Substitutions in a minibinder against a maleylpyruvate isomerase domain protein

The target was an alphaproteobacterial protein containing a mycothiol-dependent maleylpyruvate isomerase metal-binding domain. Its binding site combined helical surfaces with proline-rich loop segments. All structures were computed models, and the binding outcomes were predictions drawn from them, not measurements.

Target sequence, possibly one domain of the protein: MAAEDMPDDTAGDRDGAARAALKARQGKGARYDAARAPAEDLLLARRGTAYFARKLMELPDADLSGPSALPGLTRAHVVARVSYAARHEALALEALAGGDEGSGVGAIPQLPEALPSPDLAATLPARALRHLFHHSAVHLNVCWRDLTDADWDRQITLPDGSITTPRTLPRRRARHIWQAAIDLANGARPQDIPKYLRNA

Starting binder, 84 residues: SRLEELEEKRNELFMQLPSFKMFDIYLLMLMGRMQERGDPHEGGPTISPEQFEELKKLAGENAPTILEILDVHDQINEEEERLA

Computed backbone of the complex, before any changes:
């Protein structure tokens, strides 16, 4: 399940041909992943995003500056970290969809330097953190939907310099977001994580 | 209280920012302002004065709102020191 079921206004401008192909393949209002997408991992990532979102929504704003289950880190750190993880993956995937740079190396956004660290973003007020989480989750989901069959197995470079394929990212996101729900310290338990994702 | 009023004003200003990119620009500009003052901060890139000006250009029409948020942030810090 996606947090919001809509294309970004900017998505239509930068990948119109790709979106038209998707819509034609699946008919009107097509919102399905490509046939070769990793369906099970995407489902787990989307369910984890919804679960995290619910746990986050249940917290009052004042509690975001309180301790998380991660030693020395607040709940705001947990939210900031999951938000920037989604943003980093979405930007790497947009490099494939952009096509203008060729071999899958995407441009960093128009910022002159690296993106801010998630720990600095943890200093944002609660309402901004909630906005960052929501926006980054929707952005990543749109990026997954925009990938073609071939894109899922192309080489991408993540912001930390590591090289992988898009196929690996939904499971990475699922593992991160389900664990982050526990780290948020609002009642999520290890047994809530789907067995498929447990790696201990 | 004054602290509560400042925090609410900051929240209202943040809600005027239209995109995730604007939050990135804000955070980088905040870092630059903290670095210029010698304030402690956690991690992140070094932001030169030239890069700060470039970030203002990238913010475009949102630059005044971002600068106002930075000013409110400073006022919150001053108020917290007064109450400490």
């Amino acid at each position: 399940m996606a947090a919001e079921d809509m294309p970004d206004d900017t998505a239509g401008d930068r990948d119109g041909a790709a979106r038209a192909a998707l819509k034609a393949r699946q008919g009107k209002g097509a919102r399905y992943d490509a046939a070769r997408a990793p369906a099970e991992d995407l489902l787990l990532a989307r369910r984890g995003t919804a679960y995290f979102a619910r746990k986050l929504m249940e917290l009052p704003d004042a509690d975001l500056s309180g301790p998380s289950a991660l030693p020395g880190l607040t709940r705001a750190h947990v939210v900031a970290r999951v938000s920037y993880a989604a943003r980093h993956e979405a930007l790497a995937l947009e490099a494939l969809a952009g096509g203008d740079e060729g071999s899958g190396v995407g441009a960093i956004p128009q910022l002159p330097e690296a993106l801010p660290s998630p720990d600095l973003a943890a200093t944002l007020p609660a309402r901004a953190l909630r906005h960052l989480f929501h926006h980054s989750a929707v952005h990543l989901n749109v990026c997954w939907r925009d990938l073609t069959d071939a894109d899922w197995d192309r080489q991408i470079t993540l912001p930390d310099g590591s090289i992988t394929t898009p196929r690996t990212l939904p499971r990475r996101r699922a593992r991160h977001i389900w664990q982050a729900a526990i780290d948020l310290a609002n009642g999520a338990r290890p047994q809530d994580i789907p067995k498929y994702l447990r790696n201990a | 209280s004054r602290l509560e009023e400042l925090e609410e004003k900051r929240n209202e200003l943040f809600m005027q920012l239209p995109s995730f990119k604007m939050f990135d620009i804000y955070l980088l500009m905040l870092m630059g302002r903290m670095q210029e003052r010698g304030d402690p901060h956690e991690g992140g890139p070094t932001i030169s004065p030239e890069q700060f000006e470039e970030l203002k250009k990238l913010a475009g029409e949102n630059a005044p709102t971002i600068l106002e948020i930075l000013d409110v942030h400073d006022q919150i810090n001053e108020e917290e020191e007064r109450l400490a």

At the start, binder helix 1 lay against target P125, while helix 2 covered a largely nonpolar patch that included P116, L120, L124 and L132. Each mutant was made from, and compared with, the working design, meaning the best binder up to that point.

The first mutant combined E8W and D24T. Binder E8 had grazed target R127, while D24 had hydrogen-bonded to Y84, formed a salt bridge with R87 and rested on P116. With these substitutions, predicted association seemed to deteriorate. No reliable pose emerged. Losing the aspartate's polar contacts was a plausible cause, though E8W may have contributed.

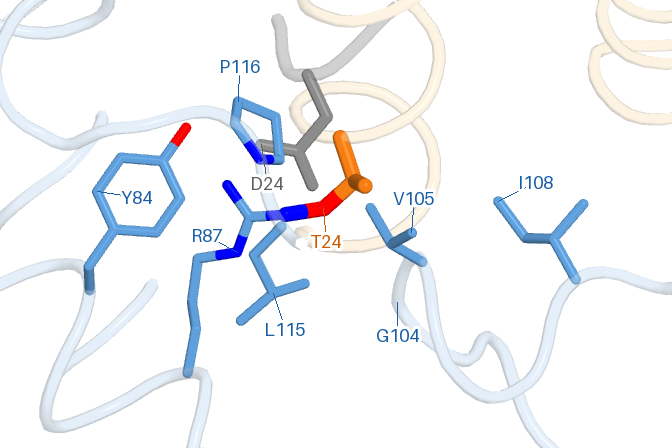
D24T near target Y84, R87 and P116, with the old side chain gray, the new one orange and target residues blue. The close-ups each come from a single predicted structure, whose polar contacts are dashed; the text goes by what most predictions agree on, which may be fewer bonds.

M31F replaced a helix 2 methionine that lay against target L120. The predicted consequence was weakened binding. The binder could not be placed with confidence; perhaps a rigid ring fitted poorly where a flexible chain had sat.

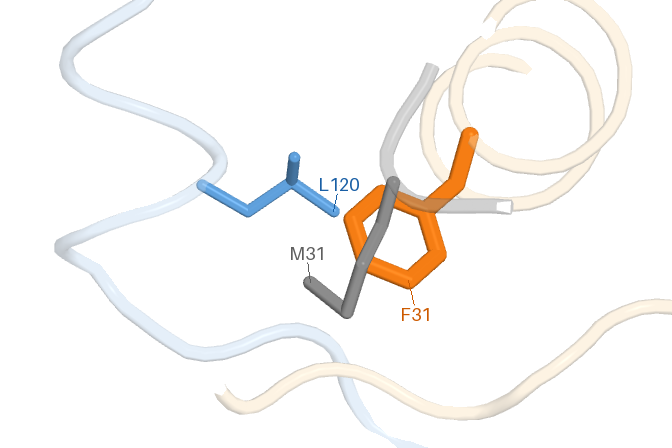
M31F beside target L120.

R10M and D24P changed the binder arginine touching target P125 and the aspartate bonded to target Y84 and R87. The modeled hold on the target was looser. The pose was uncertain, but proline could not have made those bonds and may also have distorted helix 2. The effect of R10M was not separable.

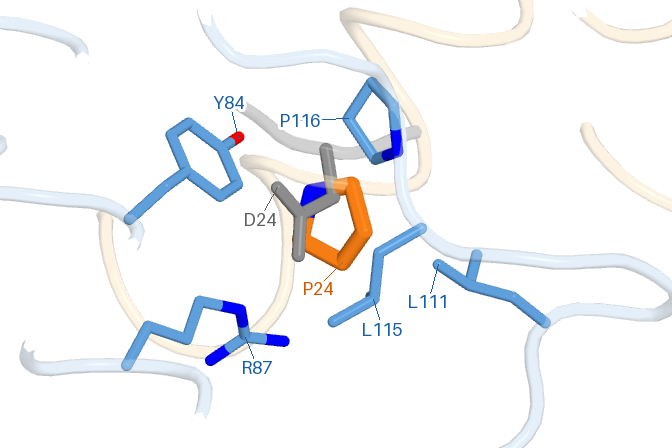
D24P laid onto the earlier design's pose, near target Y84, R87 and P116.

D24R changed only that aspartate, the partner of target Y84 and R87. The prediction was a probable impairment. Again there was no dependable pose, although a positive side chain facing target R87 would be expected to turn attraction into repulsion.

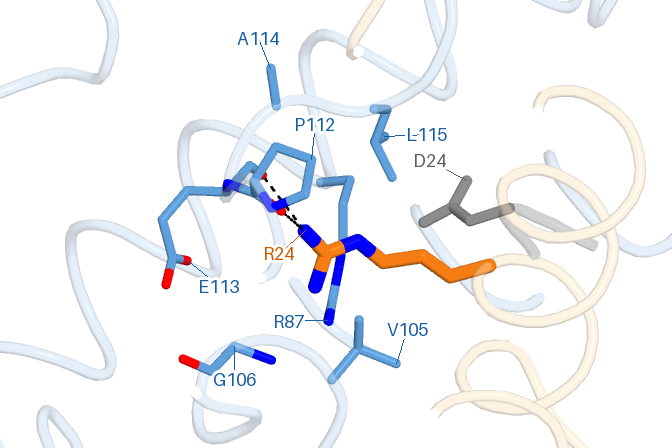
D24R among target R87, V105 and E113.

M15D and E42P altered a helix 1 methionine that grazed target R127 and a loop glutamate that brushed target S117 and L120. With this pair, predicted association seemed to improve greatly, and the mutant became the working design. Binder D15 formed a salt bridge with target R127, P42 settled against target D119 and L120, and binder M34 also reached L120. Charge pairing and a stiffer loop could both have helped.

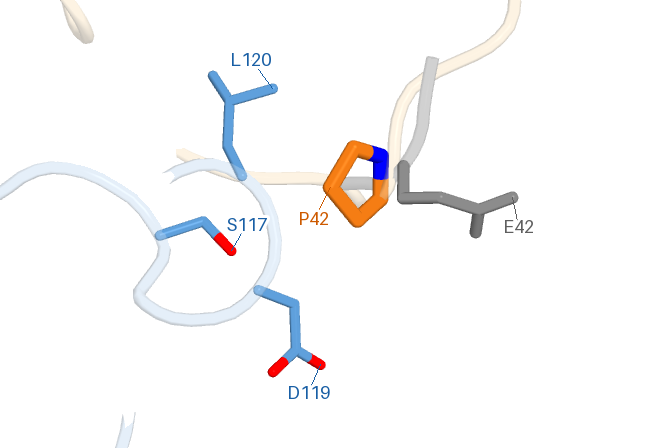
E42P beside target S117, D119 and L120.

G43E replaced a loop glycine in faint contact with target S117. The computed consequence was greatly strengthened binding, and the substitution was carried forward. Binder E43 made a backbone hydrogen bond to target S117. Since the acid group had no evident partner, the benefit may have come from restricting a flexible backbone.

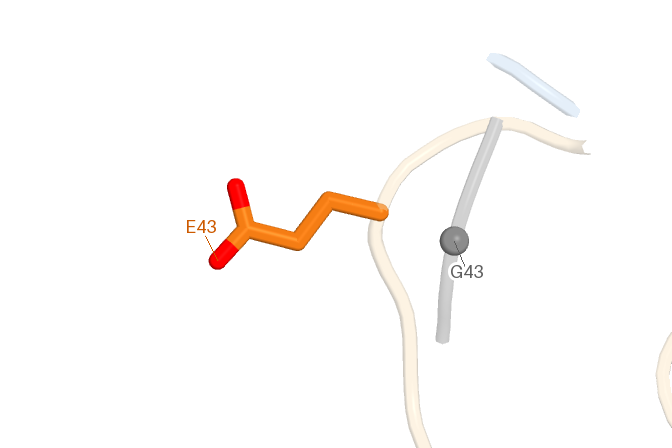
G43E, with no target residue near enough to draw.

R10L and N11Q changed neighbors on helix 1. Binder R10 had hydrogen-bonded to the backbone of target T123 and touched P125, while N11 lay against target R127. The predicted hold was much looser. The pose shifted, and binder L10 found no stable contact, although Q11 still met target R127. A leucine side chain cannot donate a hydrogen bond, which may explain part of the loss.

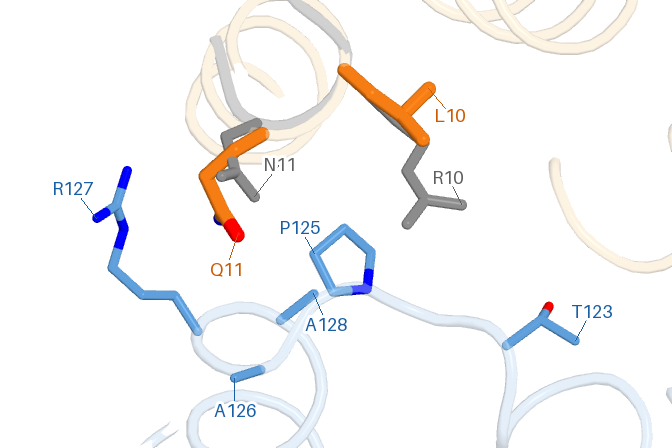
N11Q and R10L near target T123, P125 and R127.

R10P and L27V replaced the same arginine and a helix 2 leucine nestled among target Y84, P116, L120, A121 and L124. Modeling indicated a probable large impairment. The binder adopted a different pose, with P10 grazing target H131 and V27 touching only target A114. Proline may have disrupted helix 1, and valine may have been too short for the leucine's pocket.

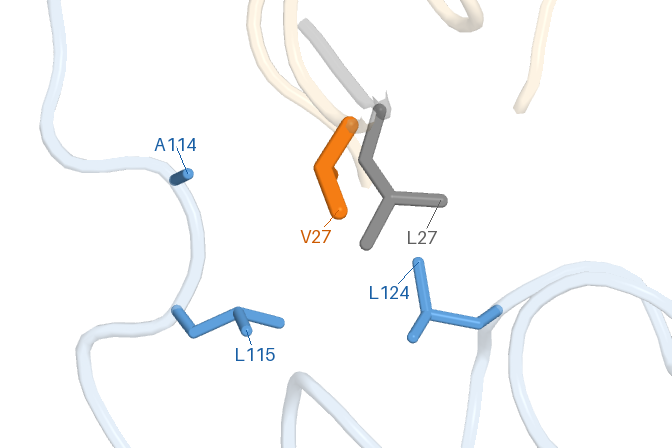
L27V near target A114, L115 and L124, with the old binder laid onto the new pose.

P42S removed the loop proline resting on target D119 and L120. With serine there, modeled association seemed to deteriorate sharply. The pose shifted, binder S42 made no lasting contact, and E43 lost its bond to target S117. The proline ring probably both supplied packing and held the adjacent backbone in position.

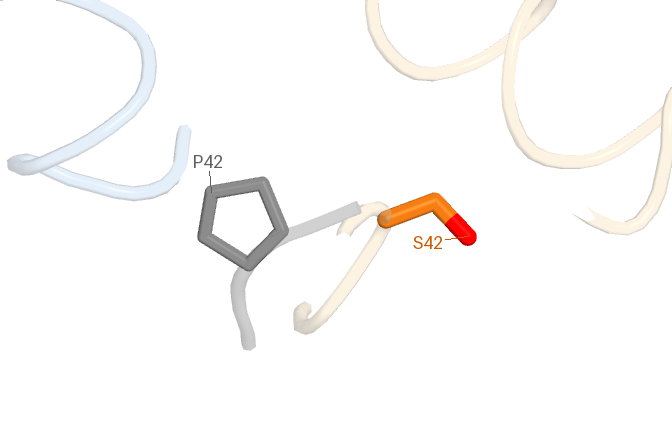
P42S, with the old binder laid onto the new pose and no target residue near enough to draw.

D24W was paired with Q51G. Binder D24 had bonded to target Y84 and R87, while Q51, on helix 3, had hydrogen-bonded to the backbone of target Q110 and touched L111. The predicted consequence was roughly preserved binding, and neither substitution was kept. In a shifted pose, G51 had no steady partner, but W24 retained a hydrogen bond to target Y84 and lay against L115 and P116. That packing, and a new bond from binder D15 to target H131, may have offset the lost salt bridge.

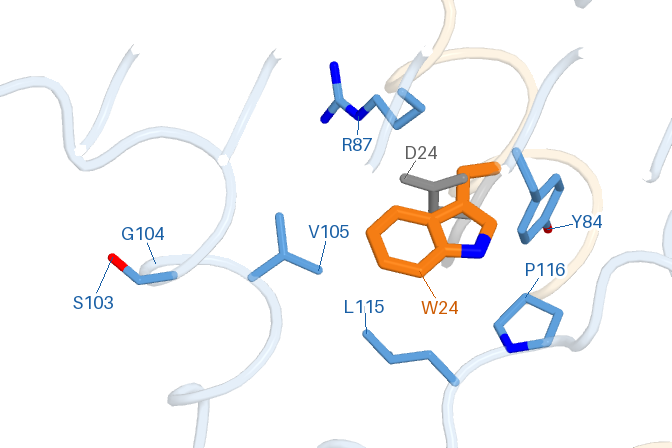
D24W among target Y84, R87, L115 and P116.

L28D replaced a helix 2 leucine that touched target V105 and P116. The computed hold was much looser. Of those partners, D28 kept only P116. Binder P45 gained target A114, but helix 3 lost contacts with target Q110 and I108. A charge against this nonpolar patch probably gave up water without receiving much in return.

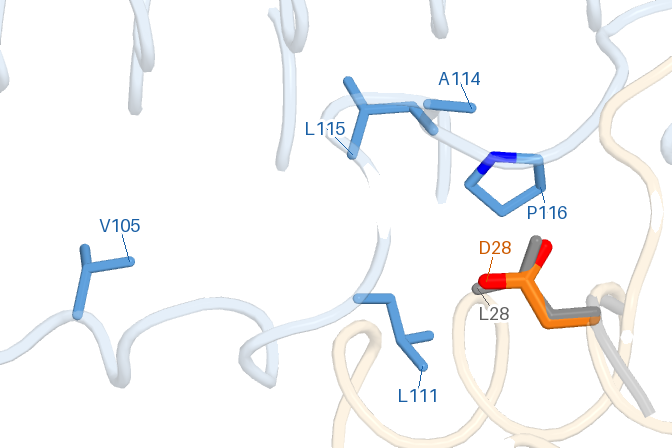
L28D near target V105, L111 and P116.

D15W exchanged the binder aspartate paired with target R127. A large impairment was the probable result in the model. W15 lay against R127 and binder N11 gained target P125, but the salt bridge was gone. Nonpolar contact apparently could not stand in for charge pairing here.

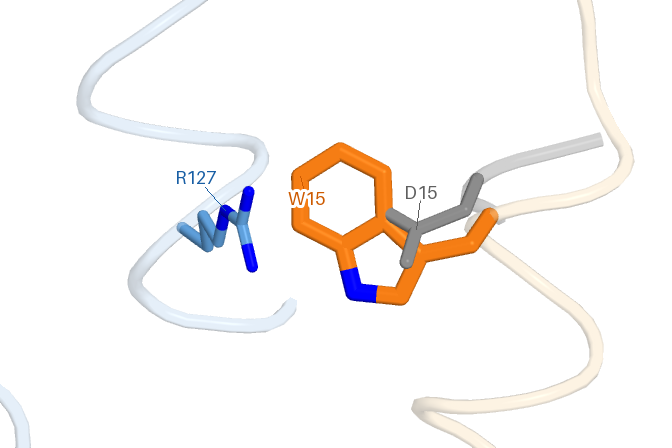
D15W beside target R127.

F20I and L27F both fell on helix 2, where F20 had touched target H131, L132 and H135, and L27 had filled the pocket beside target Y84. With both changes, predicted association seemed to deteriorate greatly. The pose shifted, bringing I20 against target R87, H135, S136 and H139. Binder F27 kept most of the pocket contacts but lost target Y84, as did the D24 hydrogen bond. The larger ring may have crowded the pocket, though neither substitution was tested alone.

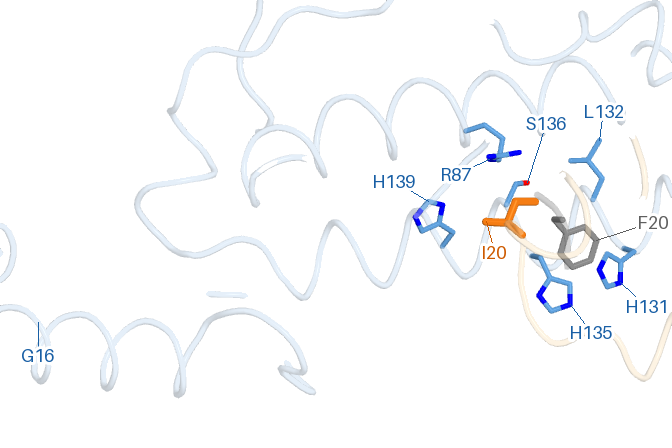
F20I among target R87, H135, S136 and H139.

Y26K replaced a helix 2 tyrosine lying on target L124. The modeled consequence was greatly weakened binding. K26 only skimmed that leucine, the pose moved, and binder L28, M34 and Q51 lost contacts with target V105, L120 and Q110, respectively. The broad ring probably steadied the helix in a way that flexible lysine could not.

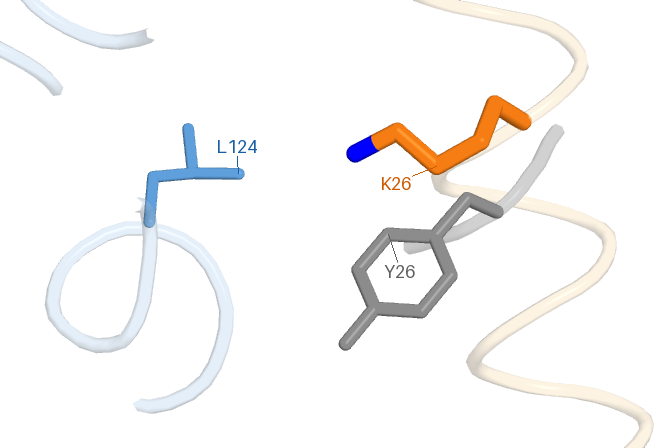
Y26K beside target L124.

F20Y and M31S changed the phenylalanine against target H131, L132 and H135 and the methionine against target L120. The predicted hold was neither appreciably tighter nor looser, so the working design stood. Y20 hydrogen-bonded to target H139 and touched R87, L132 and H135. Binder S31 scarcely reached target L120 and M34 lost it, while binder P45 and L55 gained contacts with the target loop. Gains and losses may have canceled.

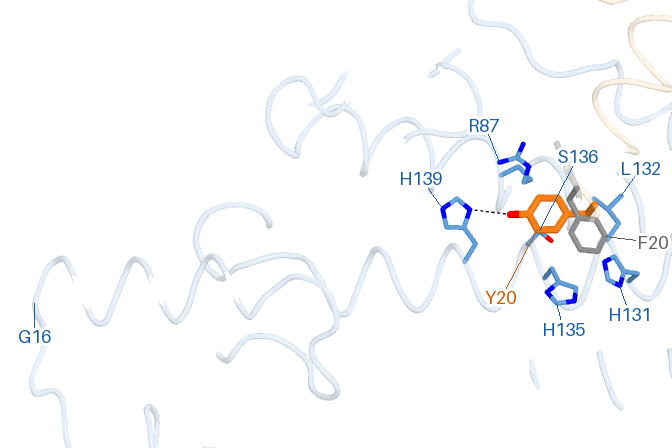
F20Y among target R87, L132, H135 and H139.

D15I and I47F replaced the salt-bridge partner of target R127 and a loop isoleucine touching target L111. The prediction was a probable severe impairment. I15 hardly reached target R127, F47 still met target L111, and binder E43 lost its bond to target S117. As with D15W, the missing negative charge was a likely cause, although I47F could have added to it.

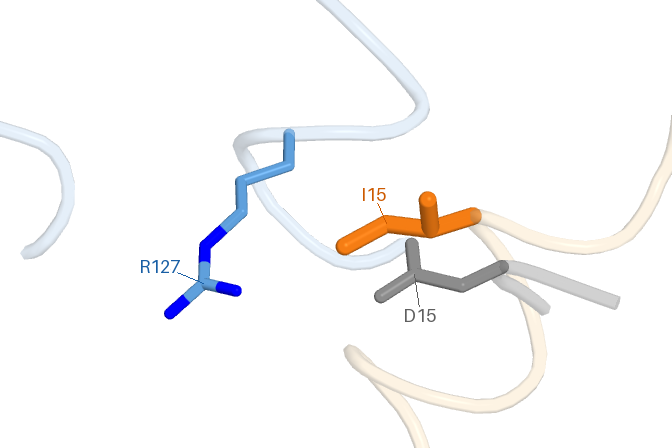
D15I beside target R127.

F20S and E54R changed the ring against target H131, L132 and H135 and a helix 3 glutamate that brushed target I108. With these substitutions, computed association seemed to improve, and both were kept. S20 hydrogen-bonded to target R87 and touched H135 and S136, while R54 only grazed target L111. As the pose shifted, binder E8, F14 and D15 gained contacts with target R127, A128 and H131, respectively, and contacts with target V105, I108 and Q110 were lost. The small serine may have let helix 1 seat better, but its share of the gain was not isolated.

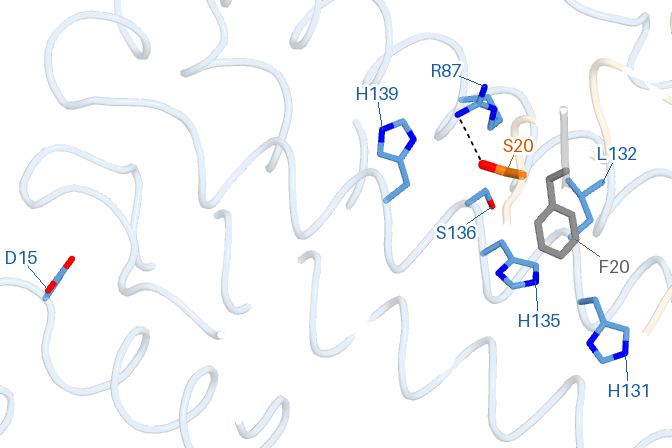
F20S among target R87, H135 and S136.

K21Q replaced a helix 2 lysine resting on target L111. The predicted consequence was essentially preserved binding, and the substitution was not adopted. Q21 merely brushed target R87, suggesting that the lysine's contact had contributed little.

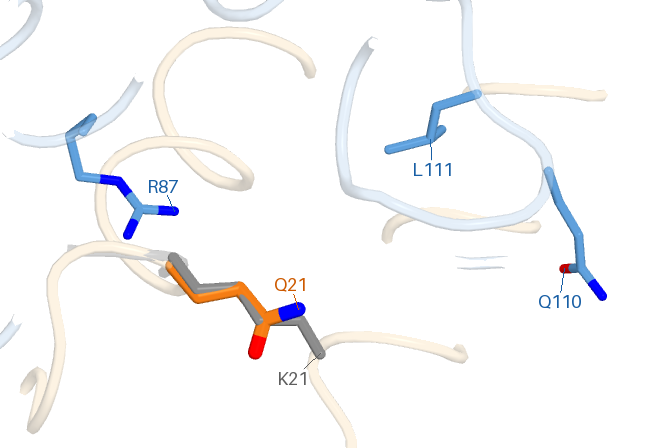
K21Q near target R87, Q110 and L111.

The best design overall carried M15D, F20S, E42P, G43E and E54R. It had a confidently modeled interface and was predicted to bind far better than the starting binder.

Final sequence: SRLEELEEKRNELFDQLPSSKMFDIYLLMLMGRMQERGDPHPEGPTISPEQFERLKKLAGENAPTILEILDVHDQINEEEERLA

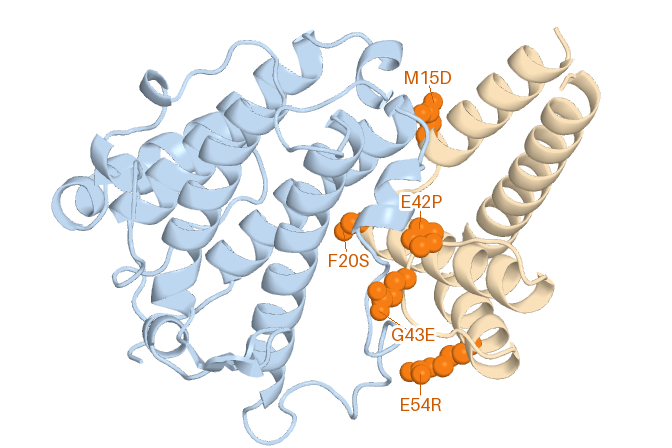
The final complex, with the target pale blue, the binder pale orange and side chains that differ from the start as orange spheres.

Against this target, the predictions favored a nonpolar center on binder helix 2: F23 against target A128 and L132, an aromatic Y26 on target L124, leucine at 27 among target Y84, L120 and A121, and leucine at 28 on target P116. Around it they favored polar anchors, chiefly aspartate at 15 facing target R127 and a hydrogen-bond partner for target Y84 at 24, where aspartate also paired with R87. In the binder loop, they favored proline at 42 and glutamate over glycine at 43, although the bond to target S117 was not among the final contacts. Position 20 accepted serine or tyrosine in paired substitutions, each offering a hydroxyl to the target, and position 21 tolerated glutamine.

The predictions argued against hydrophobic replacements at binder position 15, arginine at 24, lysine at 26, aspartate at 28, phenylalanine at 31 and serine at 42. Replacing binder R10, resizing L27, or putting threonine or proline at 24 also accompanied weaker predicted binding, though only in mutants that carried a second substitution.